The target was a PadR family transcriptional regulator from Bacillota.

Target sequence: MARDQFQTLTEPMYFTLLALGEVRNGAEITSWVEEITKGRIKLAPGTLYALLAQFLENDLIKRVEVEKKGKHYVITEEGRDLLDEEVRRLRLLLSNYDKYFTN

Starting antibody Fv, with its heavy chain (HC) and light chain (LC) each numbered sequentially: VH: EVQLVQSGAEVKKPGASVKVSCKASGYTFTKYYMHWVRQAPGQGLEWIGGINTSSRSTVYRRKFQGRVTMTADTSTSTVYMELSSLRSEDTAVYYCARREGFGYFGVWGQGTLVTVSS VL: DVQVTQSPSSLSASVGDRVTITCRSSQSIVNSYGISYLSWYLHKPGKAPQLLIYEGSNRASGVPDRFSGSGSGTDFTLTISSLQPEDFATYYCMQAWKGQRTFGQGTKVEIK

Backbone model:
């Protein structure tokens, strides 16, 4: 089901939602994600627009029309909650590692 | 100290609009959504909507869609709520509240009384 | 839309009494990681609401130990273990599921 696909986030999903903390179009998302990950994640256009469609369908992002610049996107509060849930999960994983493994 | 300070009481006639301000201090304004909640005399708390202070994206309770507009001014760390086509049942104390964690309200403004009367 | 219903609408109690207020949501507001999108507030006339409990059971900073929250899924409870004179107020639960908010109708606690 649609919600089951978001129980954990892939890194492309994670960084796309993170980029949409600000109003951005597809090219701006791609550029921002590539910059912040220092080239590790390069979102091909087909991959990006499939993610955006999936996020729109699930109300995690919404469209914003920017006059003369075309369609932009921004995270919704529901999308922000999903991102924050993932962050809590990741922090728990790190905490469990630190607790049960010695360096 | 984290504070939300709201504009003063308003008296309006039916059909008019009101714009209430909420000035934030003591924290990074753009890191937190701001929401508005009201309480009419003898009634419970009622959520109106909220704004992402960074992106300016808004969400409104359906009942207020079309009558409410929320804006944010990052240069003054201030959020505004404007309610139009006022009716007597809009008489209430209006609160701004800062979103925390998973959507609860930890910091509240002092409230602004809006009275709508002939 | 998620609805929340509080019970009772009002109650009278004496200082030192244990008070229990319930909040029921029309659907689950707990996610797959156990995060409850439910919070409790205290509201006195002329004052701003005050957060008491967040995420169903976590006490907010500065809130006395006599306040506790419990529950999961659709059924949530606020407990005041020993009512004090300053606890005379109206109490609200609020759900925050998927970017919407709904307050319960409130529970007025009157000291006998």

All structures and effects on binding were computed rather than measured, and reflect how a structure prediction model judged each interface.

## Mutant 1: HC 33, HC 102 and LC 101

HC Tyr33→Arg, HC Phe102→Ile and LC Arg101→Ser were together predicted to diminish binding greatly relative to the starting design, which remained the parent. HC Tyr33 had rested against target Glu77, LC Arg101 had formed a salt bridge with that glutamate, and HC Phe102 had lain across target Asp84, Glu85 and Arg88. The mutant could not be placed reliably. Losing both rings and an ion pair along this target helix was a plausible cause, but no single change could be blamed.

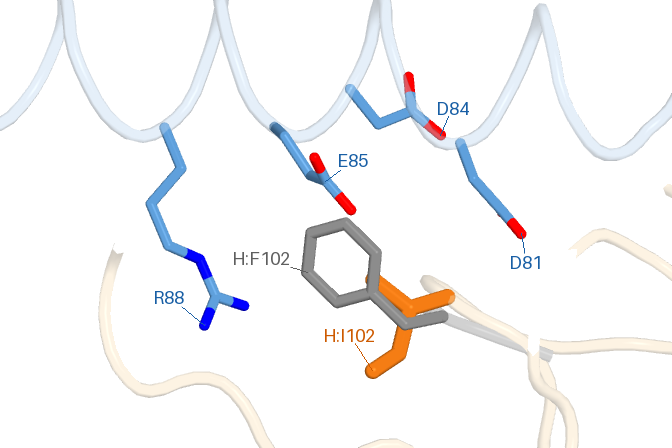
HC Phe102→Ile overlaid on the parent's pose, with the old side chain gray, the new one orange, and target Asp81, Asp84, Glu85 and Arg88 blue. These views use one predicted model apiece and draw its polar contacts as dashes; a bond that most other predictions lack is treated as absent in the text.

## Mutant 2: HC 101 and LC 33

With HC Gly101→Arg and LC Tyr33→Asn, the modelled interface held about level, and the parent was retained. Where the CDR-H3 glycine had only grazed target Asp84, arginine packed against it and formed a salt bridge, though close to the positive charge of target Arg91. In CDR-L1, asparagine hydrogen-bonded to target Glu85, replacing the tyrosine's bond to the target Gln7 backbone and its packing against target Arg89. Gains and losses may have cancelled.

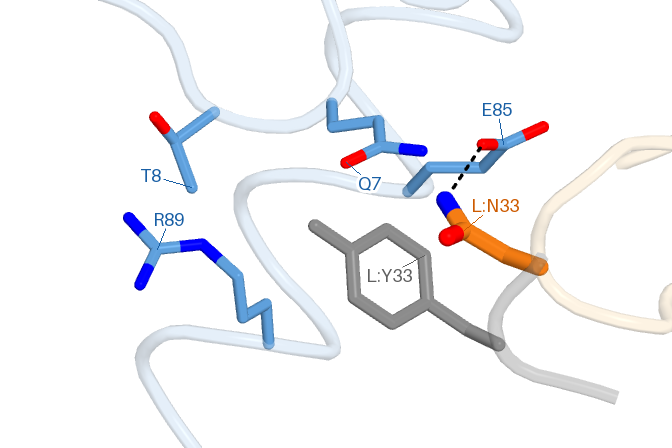
LC Tyr33→Asn with target Gln7, Thr8, Glu85 and Arg89.

## Mutant 3: HC 101 and LC 31

Pairing HC Gly101→Arg with LC Asn31→Ser was predicted to boost binding, and this mutant became the parent. The arginine again lay against target Asp84, this time without a salt bridge, while the shorter serine preserved the asparagine's hydrogen bond to target Glu85. Adding a side chain against the helix while keeping that bond may have helped, although neither change was tested alone.

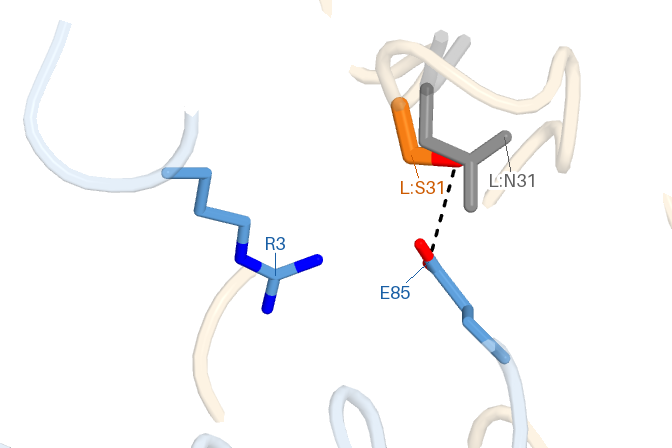
LC Asn31→Ser with target Arg3 and Glu85.

## Mutant 4: HC 102 and LC 33

After HC Phe102→Thr and LC Tyr33→Asn, the modelled interface deteriorated, and both changes were dropped. Phenylalanine had covered target Asp84, Glu85 and Arg88, whereas the small threonine merely brushed Asp81 and Arg88. The adjacent HC Arg101 also lost its packing against target Asp84. LC Asn33 hydrogen-bonded to target Glu85 but lacked the tyrosine's reach to Gln7, Thr8 and Arg89. Since mutant 2 had tolerated that asparagine, the missing CDR-H3 ring seemed the likelier cause.

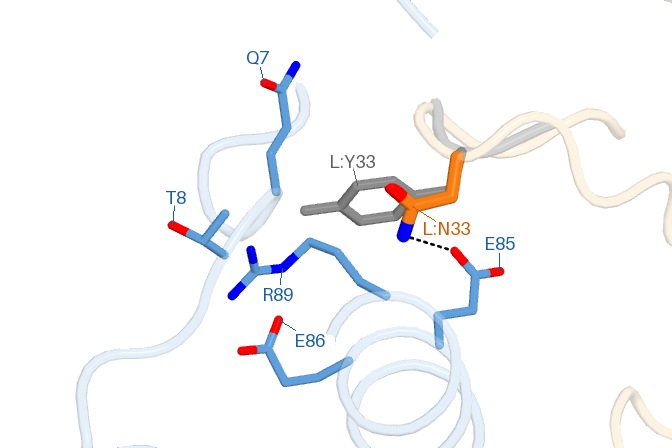
LC Tyr33→Asn with target Gln7, Thr8, Glu85, Glu86 and Arg89.

## Mutant 5: HC 33, 54 and 57

HC Tyr33→Phe, Ser54→Asp and Ser57→Lys were predicted to diminish binding sharply and were not kept. In the parent, the tyrosine lay against target Glu77, while HC Ser54 and Ser57 hydrogen-bonded to target Glu22 and Lys62, respectively. No dependable pose emerged for the mutant. The parent's geometry would have set aspartate beside glutamate and lysine beside lysine, suggesting repulsion where neutral hydroxyls had fitted.

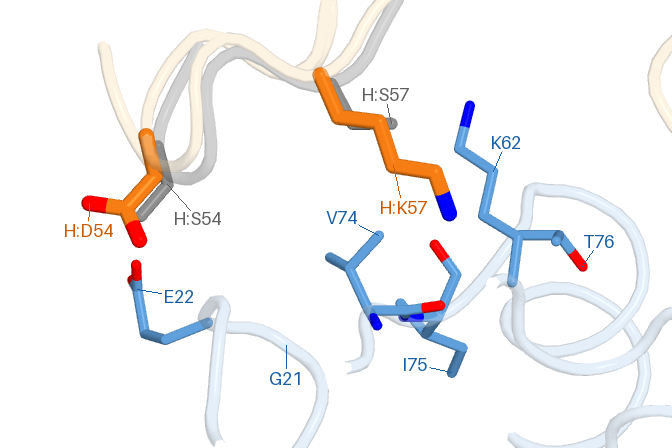
HC Ser57→Lys and Ser54→Asp overlaid on the parent's pose, with target Gly21, Glu22, Lys62, Val74, Ile75 and Thr76.

## Mutant 6: HC 52, HC 55 and LC 31

HC Asn52→Ser, HC Ser55→Gly and LC Ser31→Gly left predicted binding much the same, so the parent stood. The smaller HC residues gave up glancing contacts around target Gly21 and Val74, and neighbouring CDR-H2 residues lost their hydrogen bonds to target Glu22 and Lys62. The LC Ser31 bond to target Glu85 also vanished, but the LC Ser32 backbone took up that partner. The CDR-H2 bonds therefore appeared dispensable in this setting.

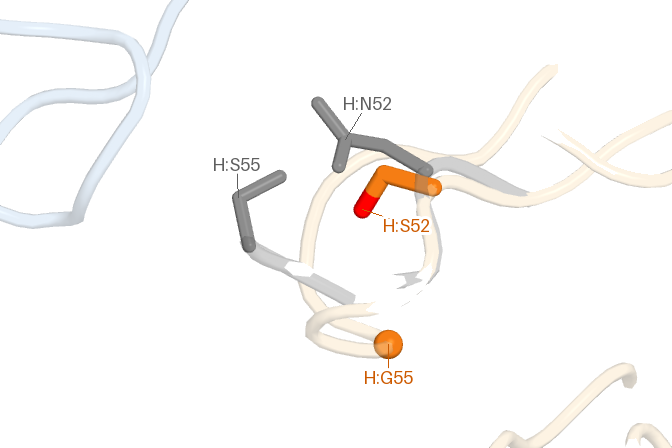
HC Ser55→Gly and Asn52→Ser, with the parent overlaid on the mutant's pose and no target residue near enough to draw.

## Mutant 7: HC 33 and LC 33

Combining HC Tyr33→Phe with LC Tyr33→Asn made little difference to the modelled interface, and neither was adopted. Phenylalanine sat against target Glu77 as tyrosine had, suggesting that the hydroxyl was unnecessary there. The LC asparagine traded the tyrosine's broad contact with target Gln7, Thr8, Glu85 and Arg89 for a hydrogen bond to Glu85, apparently an even exchange.

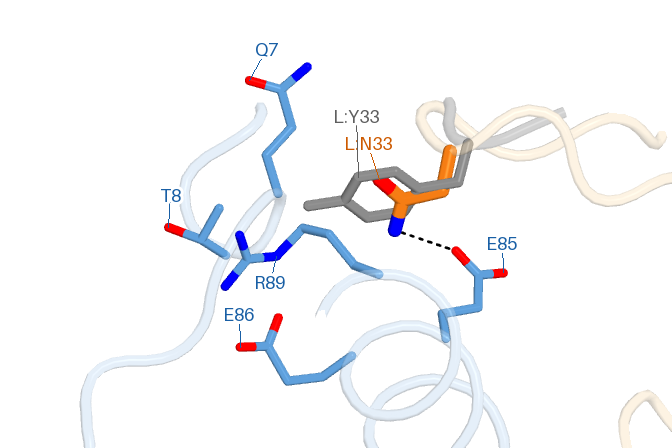
LC Tyr33→Asn beside target Gln7, Thr8, Glu85, Glu86 and Arg89.

## Mutant 8: HC 33 and LC 32

For HC Tyr33→Phe with LC Ser32→Asn, predicted binding was essentially unchanged, and the parent stayed. The ring still met target Glu77, and the asparagine, like the serine before it, only skimmed target Gln7. HC Ser55 settled against target Val74 without evident benefit. Both changes largely preserved the existing contacts, consistent with the outcome.

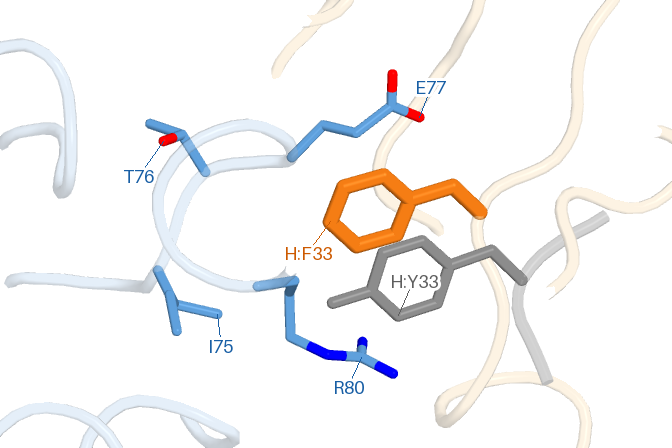
HC Tyr33→Phe with target Ile75, Thr76, Glu77 and Arg80.

## Mutant 9: HC 57 and LC 33

HC Ser57→Thr and LC Tyr33→Asn left the modelled interface about as good as before and were not carried forward. Threonine, with its extra methyl group, leaned on target Val74 in place of the serine's hydrogen bond to target Lys62. LC Asn33 again exchanged the tyrosine's wider contacts for a bond to target Glu85, while LC Ile35 lost its packing against target Arg88. Packing gained on the strand may have offset losses elsewhere.

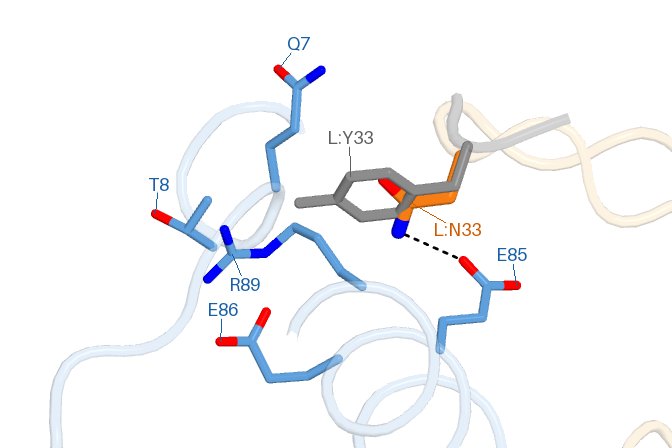
LC Tyr33→Asn near target Gln7, Thr8, Glu85, Glu86 and Arg89.

## Mutant 10: HC 33 and 57

When HC Tyr33→Phe was combined with HC Ser57→Thr, the modelled interface improved, giving a new parent. Phenylalanine now contacted target Thr76 as well as Glu77. Threonine packed against target Lys62, to which serine had hydrogen-bonded, and HC Ser55 came to rest on target Val74. A closer fit over the target's strands and adjoining loop was a plausible explanation. Each change had appeared in neutral mutants with other partners, so neither could be credited alone.

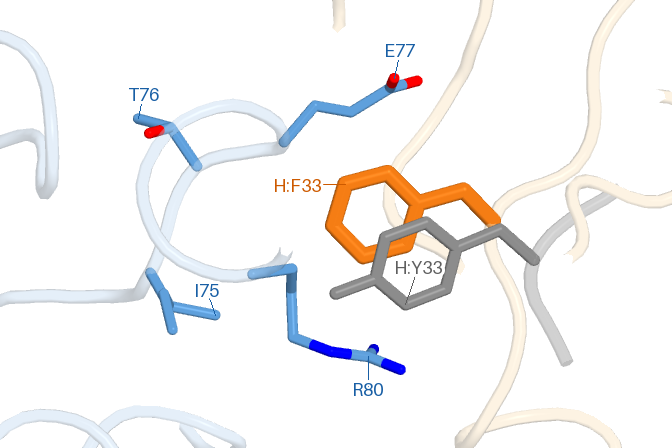
HC Tyr33→Phe beside target Ile75, Thr76, Glu77 and Arg80.

## Mutant 11: HC 56, LC 32 and LC 33

HC Arg56→Gly, LC Ser32→Asn and LC Tyr33→Asn were predicted to boost binding, and all passed into the parent. LC Tyr33 had by now retained only its packing against target Arg89, and its replacement hydrogen-bonded to both the side chain and backbone of target Glu85. HC Arg99 also gained packing against target Arg80. Neither residue at HC 56 engaged the target steadily, and LC 32 stayed at the fringe of target Gln7. The tyrosine may have become cheaper to replace, though the other changes could have acted in ways the contacts did not reveal.

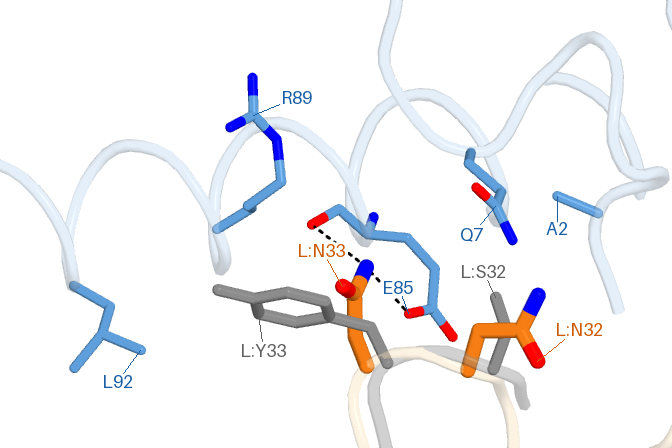
LC Tyr33→Asn and Ser32→Asn with target Ala2, Gln7, Glu85, Arg89 and Leu92.

## Mutant 12: HC 33 and LC 55

With HC Phe33→His and LC Glu55→Trp, the modelled interface deteriorated severely, and the parent was kept. Histidine hydrogen-bonded to target Glu77 but lost the phenylalanine's packing against Thr76 and Glu77. Tryptophan lay against target Arg88, which glutamate had held in a salt bridge. Hydrogen bonds from HC Asn52, HC Thr58 and LC Asn33 were also lost, and new polar contacts with target Asp84 and Asp4 did not compensate. The loss of either the ring packing or the charge pairing could have been responsible.

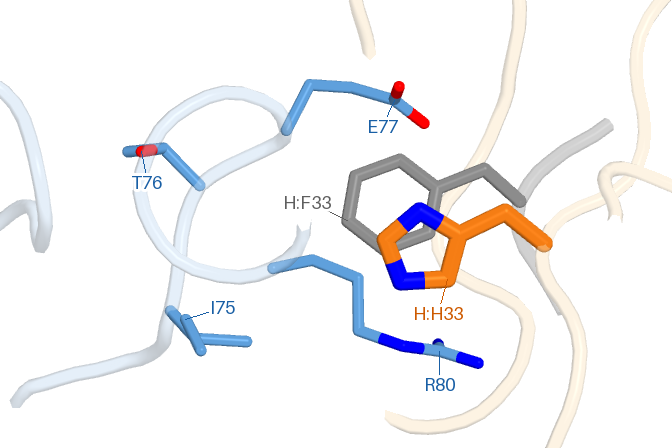
HC Phe33→His with target Ile75, Thr76, Glu77 and Arg80.

## Mutant 13: LC 31 and 33

LC Ser31→Arg and Asn33→Phe had no clear effect on predicted binding and were set aside. Arginine replaced the serine's hydrogen bond to target Glu85 with salt bridges to Glu78 and Glu85. Phenylalanine packed against target Glu85 and Arg89 but could not supply the asparagine's hydrogen bonds. The added charge pairing may simply have balanced that loss, since exposed salt bridges compete with water and often yield little.

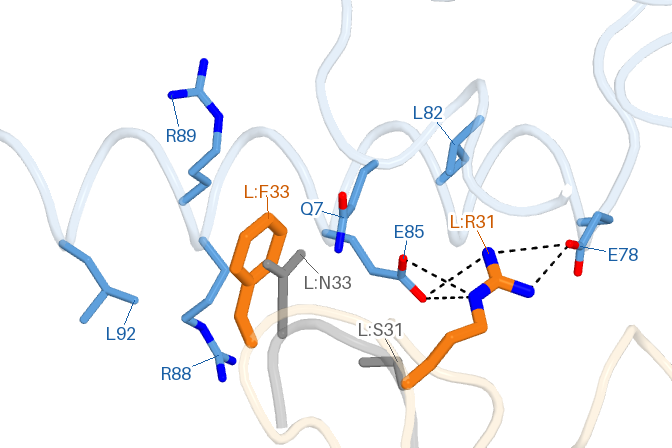
LC Asn33→Phe and Ser31→Arg with target residues including Glu78, Glu85, Arg88 and Arg89.

## Mutant 14: HC 55 and 102

HC Ser55→Asp and Phe102→Tyr were predicted to diminish binding greatly, leaving the parent in place. Tyrosine kept contact with target Asp84 and hydrogen-bonded to its backbone, but no longer covered Glu85 and Arg88. HC Arg99 also lost its packing against target Arg80. Aspartate touched target Val23 in addition to the serine's partner, Val74. The new hydroxyl may have drawn the ring out of position, and a carboxylate against valines may have been costly to strip of water.

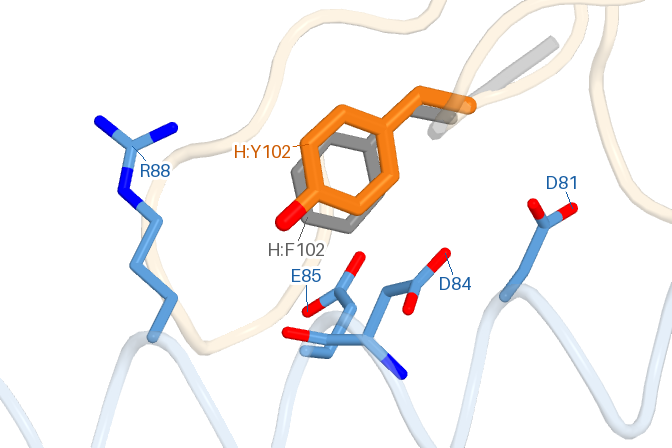
HC Phe102→Tyr with target Asp81, Asp84, Glu85 and Arg88.

## Mutant 15: HC 52, HC 101 and LC 35

HC Asn52→Ile, HC Arg101→Asn and LC Ile35→Lys caused the modelled interface to deteriorate steeply and were discarded. In the parent, HC Asn52 bonded to the target Ile75 backbone, HC Arg101 lay along target Asp84, and LC Ile35 rested against target Glu85 and Arg88. The mutant's placement was too uncertain to reveal new contacts. Possible liabilities included isoleucine's inability to make a side-chain hydrogen bond, asparagine's shorter reach, and lysine's charge beside target Arg88.

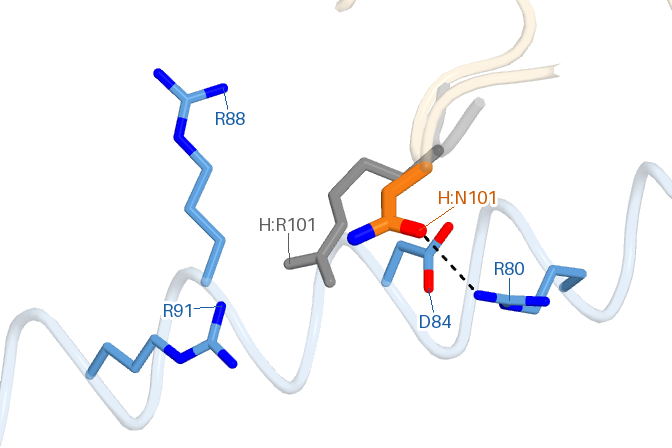
HC Arg101→Asn with target Arg80, Asp84, Arg88 and Arg91.

## Mutant 16: HC 99 and 103

Together, HC Arg99→Lys and Gly103→Asp were predicted to diminish binding severely, and neither was retained. Arginine had formed salt bridges with target Glu77 and Asp81. Lysine still touched Glu77 but paired only with Asp81, and no longer packed against target Arg80. Aspartate brought a negative charge close to both acids, where glycine had scarcely met Asp81. Contacts with target Val74, Ile75 and the Glu85 backbone also lapsed, while LC Asn32 gained others with target Asp4 and Gln7. Poorer charge complementarity was the likely cause.

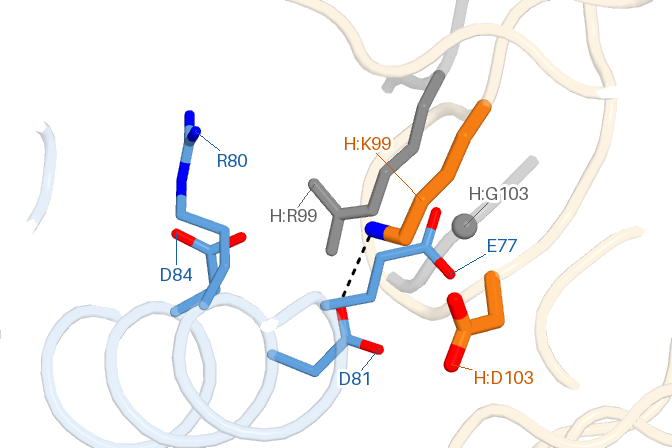
HC Arg99→Lys and Gly103→Asp with target Glu77, Arg80, Asp81 and Asp84.

## The resulting design

Mutant 11 was the best design overall, with predicted binding far better than that of the starting Fv. It carried HC Tyr33→Phe, Arg56→Gly, Ser57→Thr and Gly101→Arg, along with LC Asn31→Ser, Ser32→Asn and Tyr33→Asn.

Final sequence: VH: EVQLVQSGAEVKKPGASVKVSCKASGYTFTKYFMHWVRQAPGQGLEWIGGINTSSGTTVYRRKFQGRVTMTADTSTSTVYMELSSLRSEDTAVYYCARRERFGYFGVWGQGTLVTVSS VL: DVQVTQSPSSLSASVGDRVTITCRSSQSIVSNNGISYLSWYLHKPGKAPQLLIYEGSNRASGVPDRFSGSGSGTDFTLTISSLQPEDFATYYCMQAWKGQRTFGQGTKVEIK

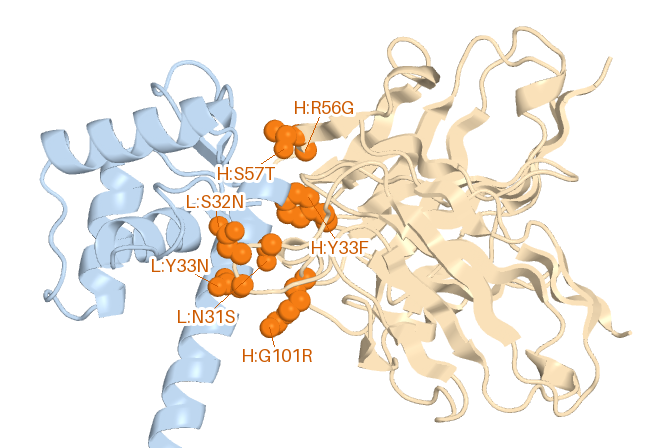
The whole final complex, with the target pale blue, the binder pale orange and the side chains that differ from the start as orange spheres.

## What the predictions favored

The predictions favored a binder that matched the charges along the target helix from Glu77 to Arg88. Target Glu77 was held by HC Arg99, LC Arg101 and a hydrogen bond from HC His35. HC Arg99 also paired with target Asp81, and LC Glu55 with target Arg88. Around target Glu85, the neutral hydrogen-bond donors LC Ser31, Asn33 and Tyr37 sufficed, although LC 31 and 33 tolerated quite different side chains.

For packing, the models favored phenylalanine at HC 102 across target Asp84, Glu85 and Arg88, supported by the long HC Arg101 and the nonpolar LC Ile35. Phenylalanine or tyrosine suited HC 33 against target Glu77, with phenylalanine doing best alongside HC Thr57. Small, uncharged polar residues in CDR-H2 suited target Gly21, Lys62, Val74 and Ile75.

The predictions disfavored mutants that brought new like charges together at HC 54, HC 57, HC 103 or LC 35, replaced HC Phe102 even with tyrosine, or removed salt bridges to target Glu77 or Arg88. Because every mutant combined changes, these preferences remained inferences about individual positions.